A nanobody against a cystatin-A-like protein from Cyprinidae

The surface that the nanobody covers on this cystatin-A-like protein from the carp family combines hydrophobic side chains near the N-terminus and on a strand with loops bearing aspartates and prolines. Every structure and outcome described here is computed, and none is measured.

Target sequence: MSNFGGWSDIKLFNPEVKRICFEVRPEIEKKIGTDFKIFIPVVYSSQLVAGKNYMFKVLVNVDGDGVCVHALIFQALPCDGGELIVTEIQYPKSVDDPLIPPEHLQK

Starting nanobody: EVQLVESGGGLVQAGGSLGLSCSASGLTGPPKASGWYRQAPGKQREFVARIKSDGSIKYADTVKGRFTISRDNAKNTVYLQMNSLKPEDTAVYYCSSKVSIIKQYWGQGTLVTVSS

Predicted starting complex, target first:
């Protein structure tokens, strides 16, 4: 079930989306309270709103079966300043956990 | 056309056992991983168990020791034996075949109800 209402299929990162993911890395680390030794974007999904929502799966620990962060990012429209806001974090997650947007955004 | 079909769901009393199976057709090659997920009413779909092509197995902590995943490659079928069932195991169970990092097929689901 890769399609939730208004969300894209699961995708590989491209250069533009990867840049966004690394730009928000410091805020993700701050909200979790740790500096990750690795930070590897794995896959993402996006949703068009008045701006854009992204749901990122990021591998942050390769020990054992791997540990991921699932992060929700809002990108404001350019006319609203284009700000990137980390709106939700799910951590720890495993590689096998499905990338699921928050329930209030699935409609 | 890829199809995954679950069977074996039903009503069972707490402490009981139930076996699920998932038959796959239409795959062009062996999947990288096959597994089971579940979704309880009002909750998000969650991981239960998976078996990789190399035979390695992983379970969710909540089912470890009670559930067993297995595979029959000749039949393209994956099984989930569920023992010592609890009411908290009540959910729709979905089988899955992951063929790449971005491509994962899902079955329609089979309902498991565990009564107290």
């Amino acid at each position: 079930m890769s399609n939730f209402g208004g969300w894209s299929d699961i995708k590989l990162f491209n250069p533009e989306v990867k840049r966004i993911c690394f730009e928000v890395r410091p805020e993700i680390e701050k909200k979790i309270g740790t500096d990750f030794k690795i930070f590897i974007p794995v896959v993402y999904s996006s949703q068009l709103v008045a701006g854009k929502n992204y749901m990122f799966k990021v591998l942050v620990n390769v020990d054992g079966d791997g540990v991921c962060v699932h992060a929700l990012i809002f990108q404001a429209l350019p006319c609203d300043g284009g700000e990137l806001i980390v709106t939700e974090i799910q951590y720890p997650k495993s590689v096998d956990d499905p990338l699921i947007p928050p329930e209030h955004l699935q409609k | 056309e890829v199809q995954l079909v679950e069977s074996g769901g039903g009503l069972v009393q707490a402490g009981g056992s139930l076996g699920l199976s998932c038959s796959a057709s239409g795959l062009t090659g062996p999947p990288k991983a096959s597994g089971w997920y579940r979704q309880a009413p009002g909750k998000q779909r969650e991981f239960v168990a998976r078996i990789k092509s190399d035979g390695s197995i992983k379970y969710a902590d909540t089912v470890k020791g009670r559930f067993t995943i297995s595979r029959d490659n000749a039949k393209n079928t994956v099984y989930l034996q569920m023992n010592s069932l609890k009411p908290e195991d009540t959910a729709v169970y979905y089988c899955s075949s992951k063929v790449s990092i971005i491509k994962q097929y899902w079955g329609q689901g089979t309902l498991v109800t565990v009564s107290s």

Numbering runs sequentially along each chain and follows no antibody scheme. At the start, the binder's CDR3 residue Ile101 lies against target Val42 and Val43, and its Ile102 against target Ile10, Lys11 and Leu12. In CDR2, Arg50 and Lys58 form salt bridges with target Asp96. From the framework, Tyr37, Gln44 and Phe47 meet the target's stretch from Asp96 to Ile100. Each variant is made from the best design so far and compared with it.

The first variant, p.Ile101Leu + p.Ile102Val, is predicted to improve binding. Binder Leu101 leaves the target's two strand valines for Leu12, while the smaller Val102 keeps the contacts with target Ile10, Lys11 and Leu12. The reshaped aliphatic pair may fit this largely nonpolar patch more comfortably, though neither change can be credited alone. Both are carried forward.

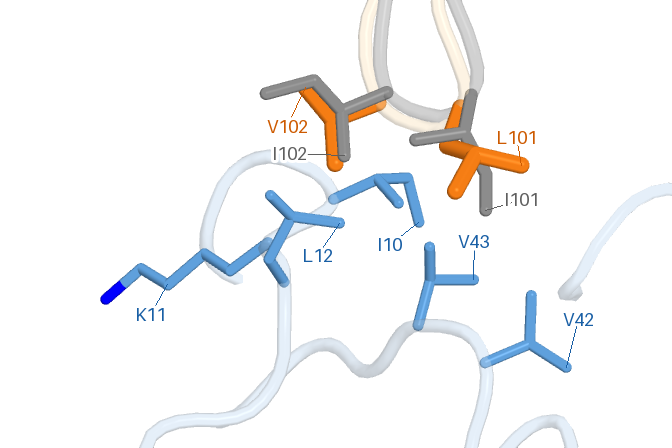
The changes p.Ile101Leu + p.Ile102Val beside target Ile10, Lys11, Leu12, Val42 and Val43, with old side chains gray, new ones orange and target residues blue. In every panel, a dashed line is a polar contact in that particular model; the description keeps to bonds found in a majority of the models.

With p.Lys52Arg, predicted binding is essentially unchanged. Neither side chain at this CDR2 position makes a lasting contact with the target, so in this pose the exchange of cations has little to act on. Lys52 stays.

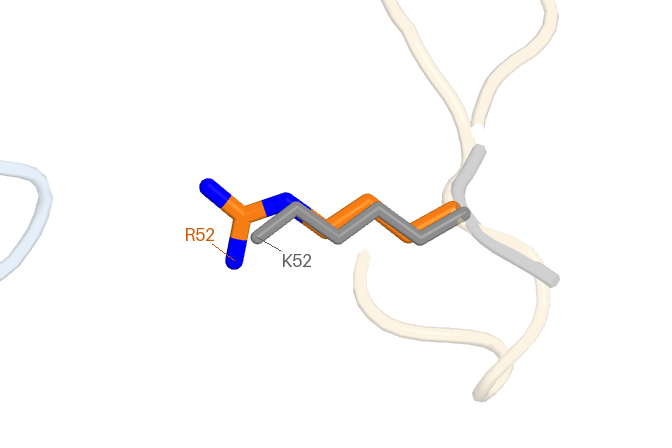
The change p.Lys52Arg, with no target residue near enough to be drawn.

The combination p.Arg50Tyr + p.Leu101Val + p.Val102Ile is strongly disfavored by the calculation. The binder can no longer be placed reliably, so its new contacts are unknown. Tyrosine cannot reproduce the salt bridge from binder Arg50 to target Asp96, and valine shortens the side chain that reached target Leu12. Either could contribute, and the variant is set aside.

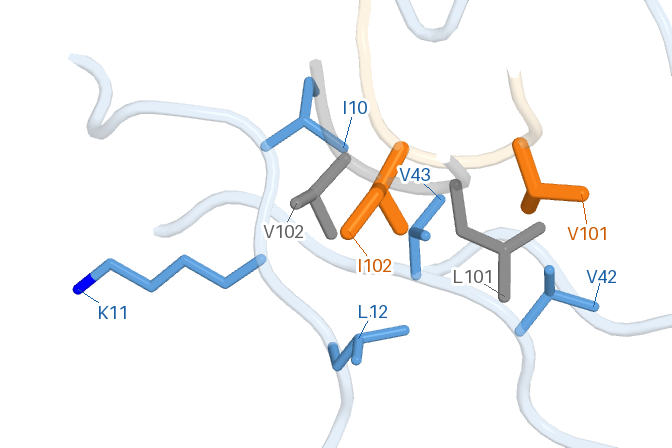
The changes p.Leu101Val and p.Val102Ile near target Ile10, Lys11, Leu12, Val42 and Val43.

The pair p.Leu101Phe + p.Val102Tyr is predicted to impair binding severely, and yields no dependable structure of the complex. Two aromatic rings replace the compact CDR3 side chains that met around target Leu12. Crowding is a plausible cause, although one ring alone might be responsible. Neither is kept.

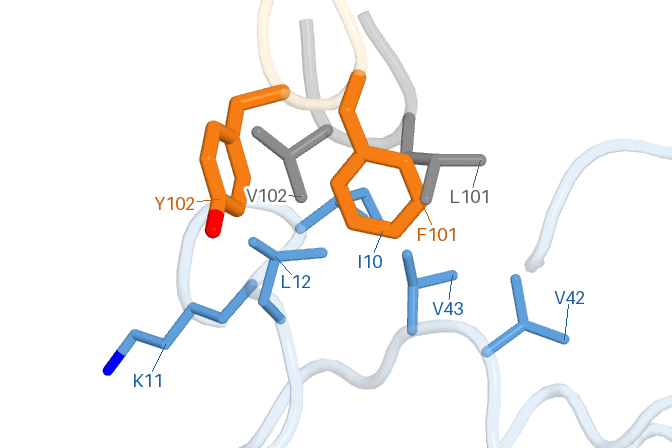
The changes p.Leu101Phe + p.Val102Tyr, laid onto the earlier design's pose, near target Ile10, Lys11, Leu12, Val42 and Val43.

For p.Arg50Ser + p.Leu101Thr + p.Val102Ile, the calculation is again heavily unfavorable, leaving the binder's position uncertain. Serine removes a charge that paired with target Asp96, and threonine puts a hydroxyl where leucine touched target Leu12. Both the charged and the nonpolar contacts may suffer, and the variant is dropped.

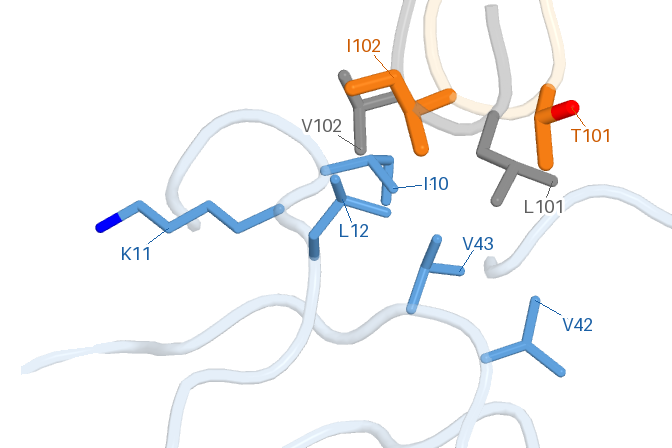
The changes p.Leu101Thr and p.Val102Ile near target Ile10, Lys11, Leu12, Val42 and Val43.

The single change p.Lys103Glu is favored by the calculation. This CDR3 position has no stable target contact before or after, so direct contacts do not explain the gain. The pose shifts, however. Binder Ala33 comes to rest on target Asp96, Tyr37 gains contact with target Ile100, and Gln44 moves from that isoleucine to a hydrogen bond with the backbone of target Pro101. Binder Tyr37 and Phe47 lose their contacts with Asp96.

Glu103 joins the best design so far. In this design, binder Lys52 forms salt bridges with target Asp65 and Asp96, Arg50 has no consistent partner, and Leu101 lies against target Val42.

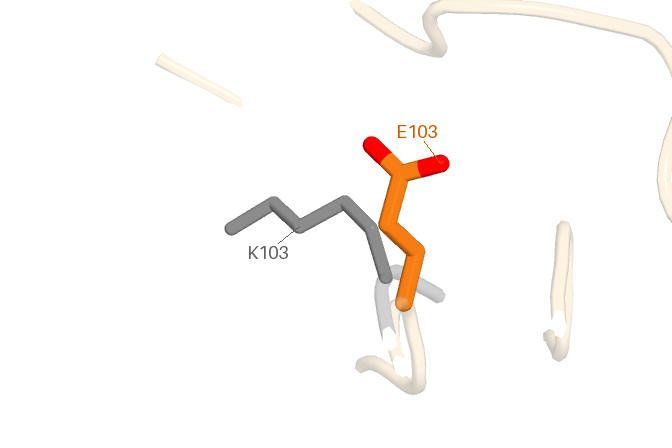
The change p.Lys103Glu, with no target residue close enough to appear.

Introducing p.Ala33Lys + p.Lys52Ser + p.Leu101Val greatly impairs predicted binding, and no trustworthy pose emerges. Serine cannot maintain the salt bridges of binder Lys52. The new lysine in CDR1 supplies a charge near target Asp96, but may be too large for the place that alanine occupied, while the contact with target Val42 is left to a shorter side chain. These effects cannot be separated, and all three changes are discarded.

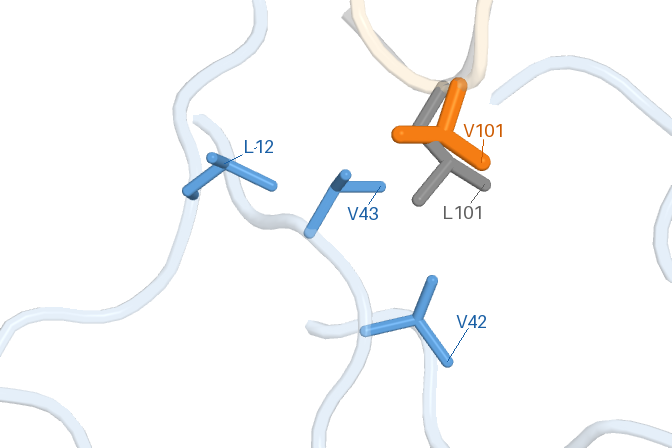
The change p.Leu101Val near target Leu12, Val42 and Val43.

The variant p.Lys52Arg + p.Val102Ile makes no appreciable difference to the calculation. Binder Arg52 preserves the salt bridges to target Asp65 and Asp96, and Ile102 touches target Ile10, Lys11 and Leu12 just as valine did. These conservative exchanges appear to be tolerated, but are not adopted.

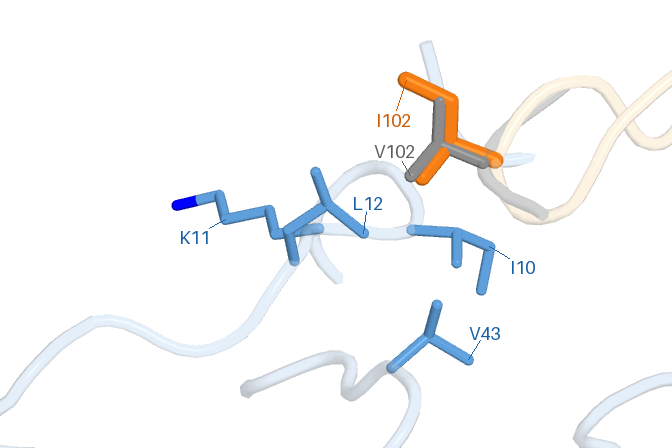
The change p.Val102Ile near target Ile10, Lys11, Leu12 and Val43.

Together, p.Arg50Lys + p.Lys52Arg + p.Lys98Met are predicted to improve binding. Binder Lys50 forms salt bridges with target Asp96 and Asp97, where arginine had been unengaged, and Arg52 keeps those with Asp65 and Asp96. In CDR3, Met98 still rests against Asp96 but gives up the lysine's salt bridge to it and hydrogen bond to the backbone of target Val95. Binder Gln104 gains contact with target Ile10 and a hydrogen bond to the backbone of Leu99, while Val102 loses touch with target Lys11.

The design sheds a positive charge yet reaches a further aspartate, which suggests that placement matters more than net charge. The individual contributions are unresolved, and all three changes are carried forward.

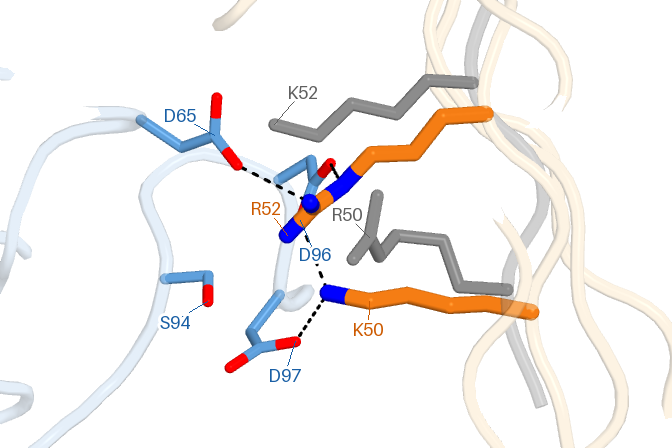
The changes p.Arg50Lys and p.Lys52Arg near target Asp65, Ser94, Asp96 and Asp97.

The calculation strongly disfavors p.Arg52Tyr + p.Leu101Glu. Binder Tyr52 touches target Asp96 but cannot form the arginine's salt bridges, and Glu101 sets a carboxylate against nonpolar target Val42. Farther away, binder Gln44 loses its hold on target Pro101, Pro102 and Glu103, although the backbone of binder Lys43 gains a hydrogen bond to that glutamate. Both changes look chemically mismatched, and neither is retained.

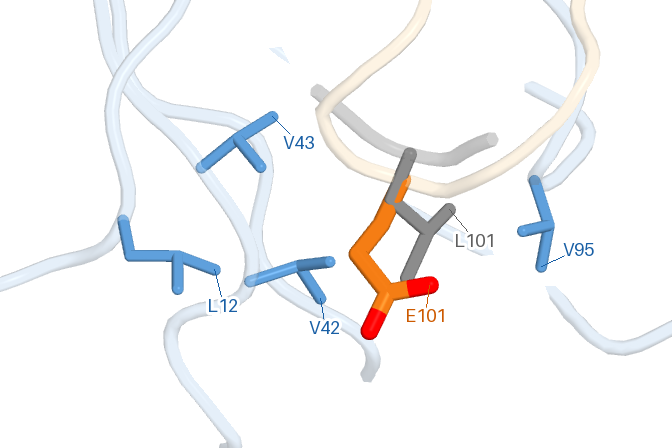
The change p.Leu101Glu near target Leu12, Val42, Val43 and Val95.

On its own, p.Arg52Met is predicted to impair binding. Methionine is long and flexible but uncharged, and it only grazes target Asp96 where arginine paired with both Asp65 and Asp96. A new hydrogen bond from binder Lys50 to target Ser94 does not appear to compensate. This isolated change is the clearest evidence that position 52 benefits from a cation in the present pose, and Arg52 remains.

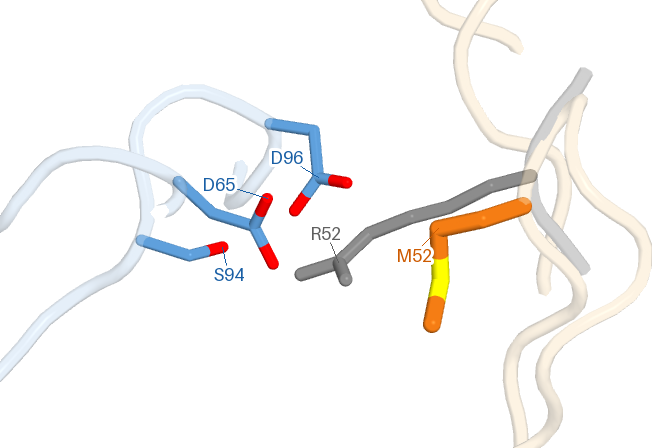
The change p.Arg52Met near target Asp65, Ser94 and Asp96.

With p.Arg52Tyr + p.Met98Pro, predicted binding deteriorates sharply and the complex has no reliable arrangement. The charge at binder position 52 is again removed. Proline also replaces a residue that lay against target Asp96, and its constrained backbone could distort the base of CDR3. The variant is not kept.

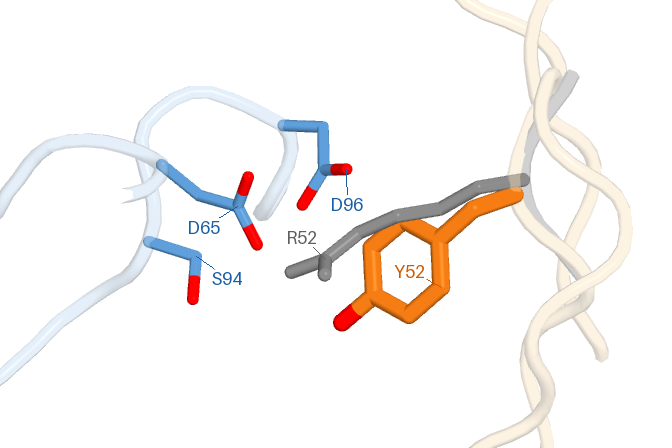
The change p.Arg52Tyr, laid onto the earlier design's pose, near target Asp65, Ser94 and Asp96.

The variant p.Lys50Arg + p.Gln104Tyr is disfavored by the calculation. Binder Arg50 pairs with target Asp96 but not Asp97. Tyr104 lies along target Asp96, Asp97 and Pro98 and hydrogen-bonds to the Asp96 backbone, abandoning the glutamine's contact with target Ile10 and its bond to the Leu99 backbone. The new contacts seem not to repay those lost at the two positions, so Lys50 and Gln104 stay.

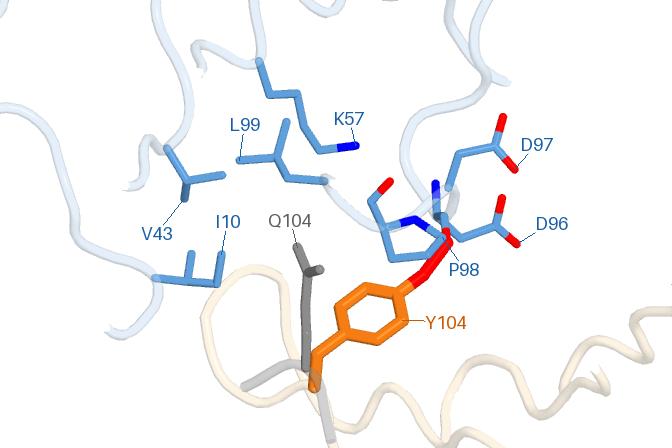
The change p.Gln104Tyr among target Ile10, Val43, Lys57, Asp96, Asp97, Pro98 and Leu99.

A large loss of predicted binding accompanies p.Arg52Tyr + p.Tyr105Gln. Binder Tyr52 again touches target Asp96 without replacing the salt bridges, while position 105 in CDR3 makes no persistent target contact with either residue. The missing cation is the likelier cause, though an indirect effect of Gln105 cannot be excluded. Both changes are set aside.

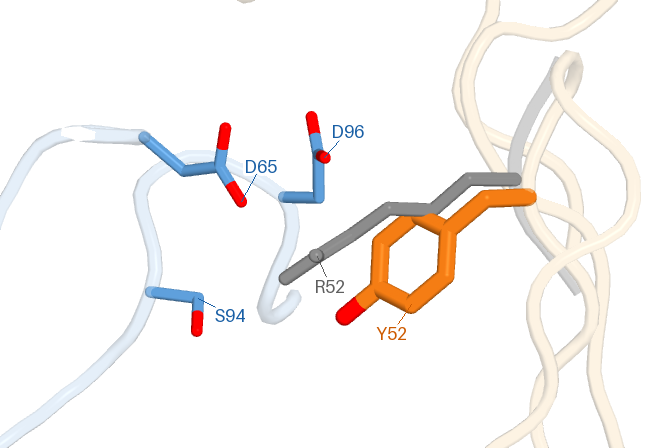
The change p.Arg52Tyr near target Asp65, Ser94 and Asp96.

The change p.Met98Ile leaves predicted binding about where it was. Isoleucine keeps the contact with target Asp96 and adds one with Pro98, to no evident advantage. This binder position appears to accept either nonpolar shape, and Met98 is retained.

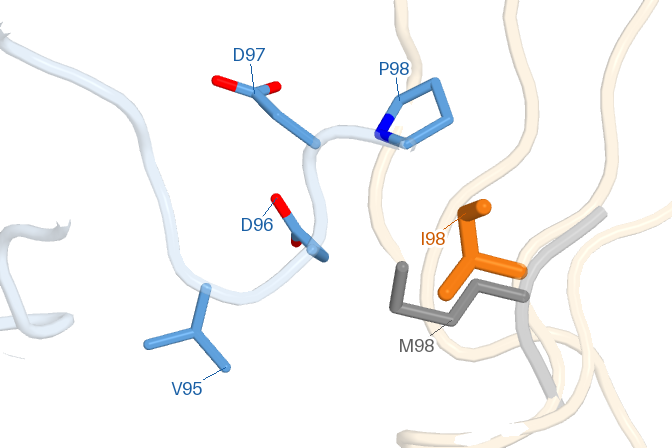
The change p.Met98Ile near target Val95, Asp96, Asp97 and Pro98.

The calculation neither favors nor disfavors p.Leu101Ile + p.Tyr105Arg. Binder Ile101 only brushes target Val42, Val43, Lys57 and Val95, whereas leucine sat against Val42, and Arg105 finds no regular partner. Meanwhile binder Met98 gains contact with target Asp97 and Pro98, and Val102 with target Val43. These small rearrangements may offset one another, and the best design so far is unchanged.

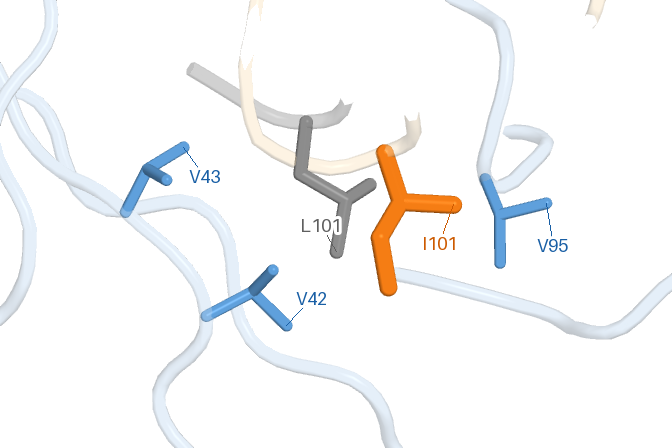
The change p.Leu101Ile near target Val42, Val43 and Val95.

The set p.Met98Gln + p.Leu101Met + p.Tyr105Gly is predicted to impair binding. Binder Gln98 still touches target Asp96, Met101 still touches target Val42, and position 105 remains unengaged, so the contacts do not explain the loss. Greater polarity at 98 or a looser CDR3 backbone at glycine are possibilities. None of the changes is kept.

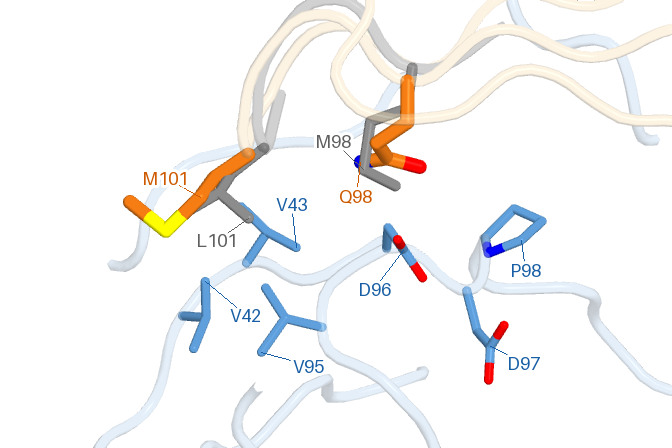
The changes p.Met98Gln and p.Leu101Met near target Val42, Val43, Val95, Asp96, Asp97 and Pro98.

The variant p.Arg52Lys + p.Val102Ser + p.Tyr105Phe is disfavored by the calculation. Binder Lys52 preserves the salt bridges to target Asp65 and Asp96, and Phe105 stays out of steady contact. Ser102, however, merely skims target Ile10, Leu12 and Val43, where valine rested on Leu12, and binder Gln104 loses contact with Ile10. Poorer coverage of the nonpolar patch is the most natural reading, although it is not tested separately. The variant is dropped.

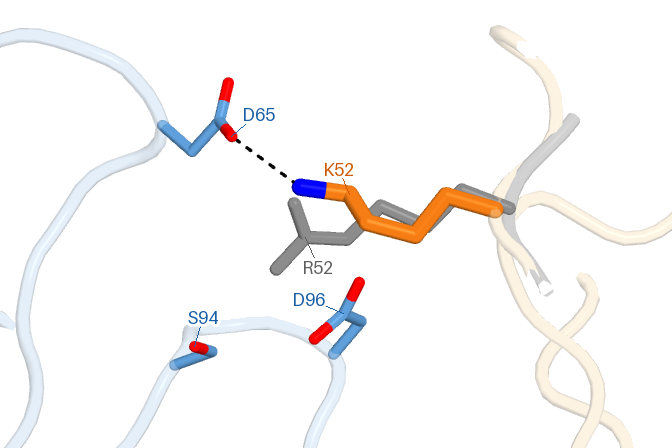
The change p.Arg52Lys near target Asp65, Ser94 and Asp96.

The best design overall carries p.Arg50Lys + p.Lys52Arg + p.Lys98Met + p.Ile101Leu + p.Ile102Val + p.Lys103Glu. The calculation favors it strongly over the starting nanobody and models its interface with confidence.

Final nanobody: EVQLVESGGGLVQAGGSLGLSCSASGLTGPPKASGWYRQAPGKQREFVAKIRSDGSIKYADTVKGRFTISRDNAKNTVYLQMNSLKPEDTAVYYCSSMVSLVEQYWGQGTLVTVSS

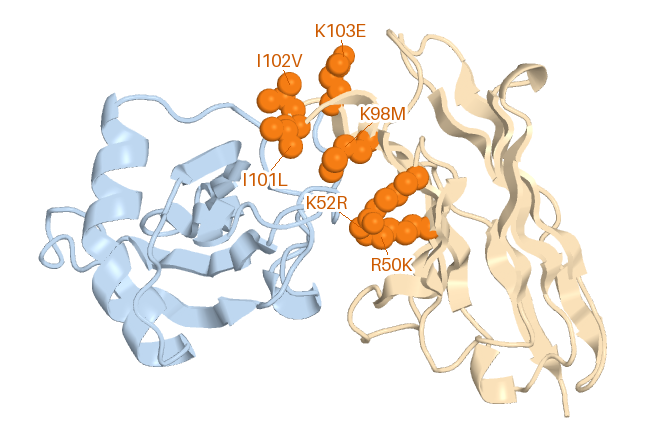
The whole final complex, with the target pale blue, the binder pale orange and the side chains that differ from the start as orange spheres.

Against this target, the predictions favor well-placed cations facing the acidic loops. Binder Lys50 pairs with target Asp96 and Asp97, and Arg52 with Asp65 and Asp96, a role that lysine can also fill. Beside them, small Ala33 and a nonpolar methionine or isoleucine at 98 rest against Asp96. The hydrophobic patch is best served by modest aliphatic side chains, leucine or isoleucine at binder position 101 near target Val42 and valine or isoleucine at 102 on target Leu12. Glutamate is favored over lysine at binder position 103, apparently indirectly.

The favored design also keeps Gln104 bonded to the backbone of target Leu99 and Gln44 to that of target Pro101 and Glu103. Its framework residues Tyr37 and Trp106 cover target Pro98 and Ile100, and Arg45 and Trp106 meet target Phe4, although these framework positions are never varied. The predictions argue most directly against an uncharged residue at binder position 52. With less certainty, because the changes come in combinations, they also discourage paired aromatics or polar side chains at 101 and 102, proline at 98, and tyrosine at 104.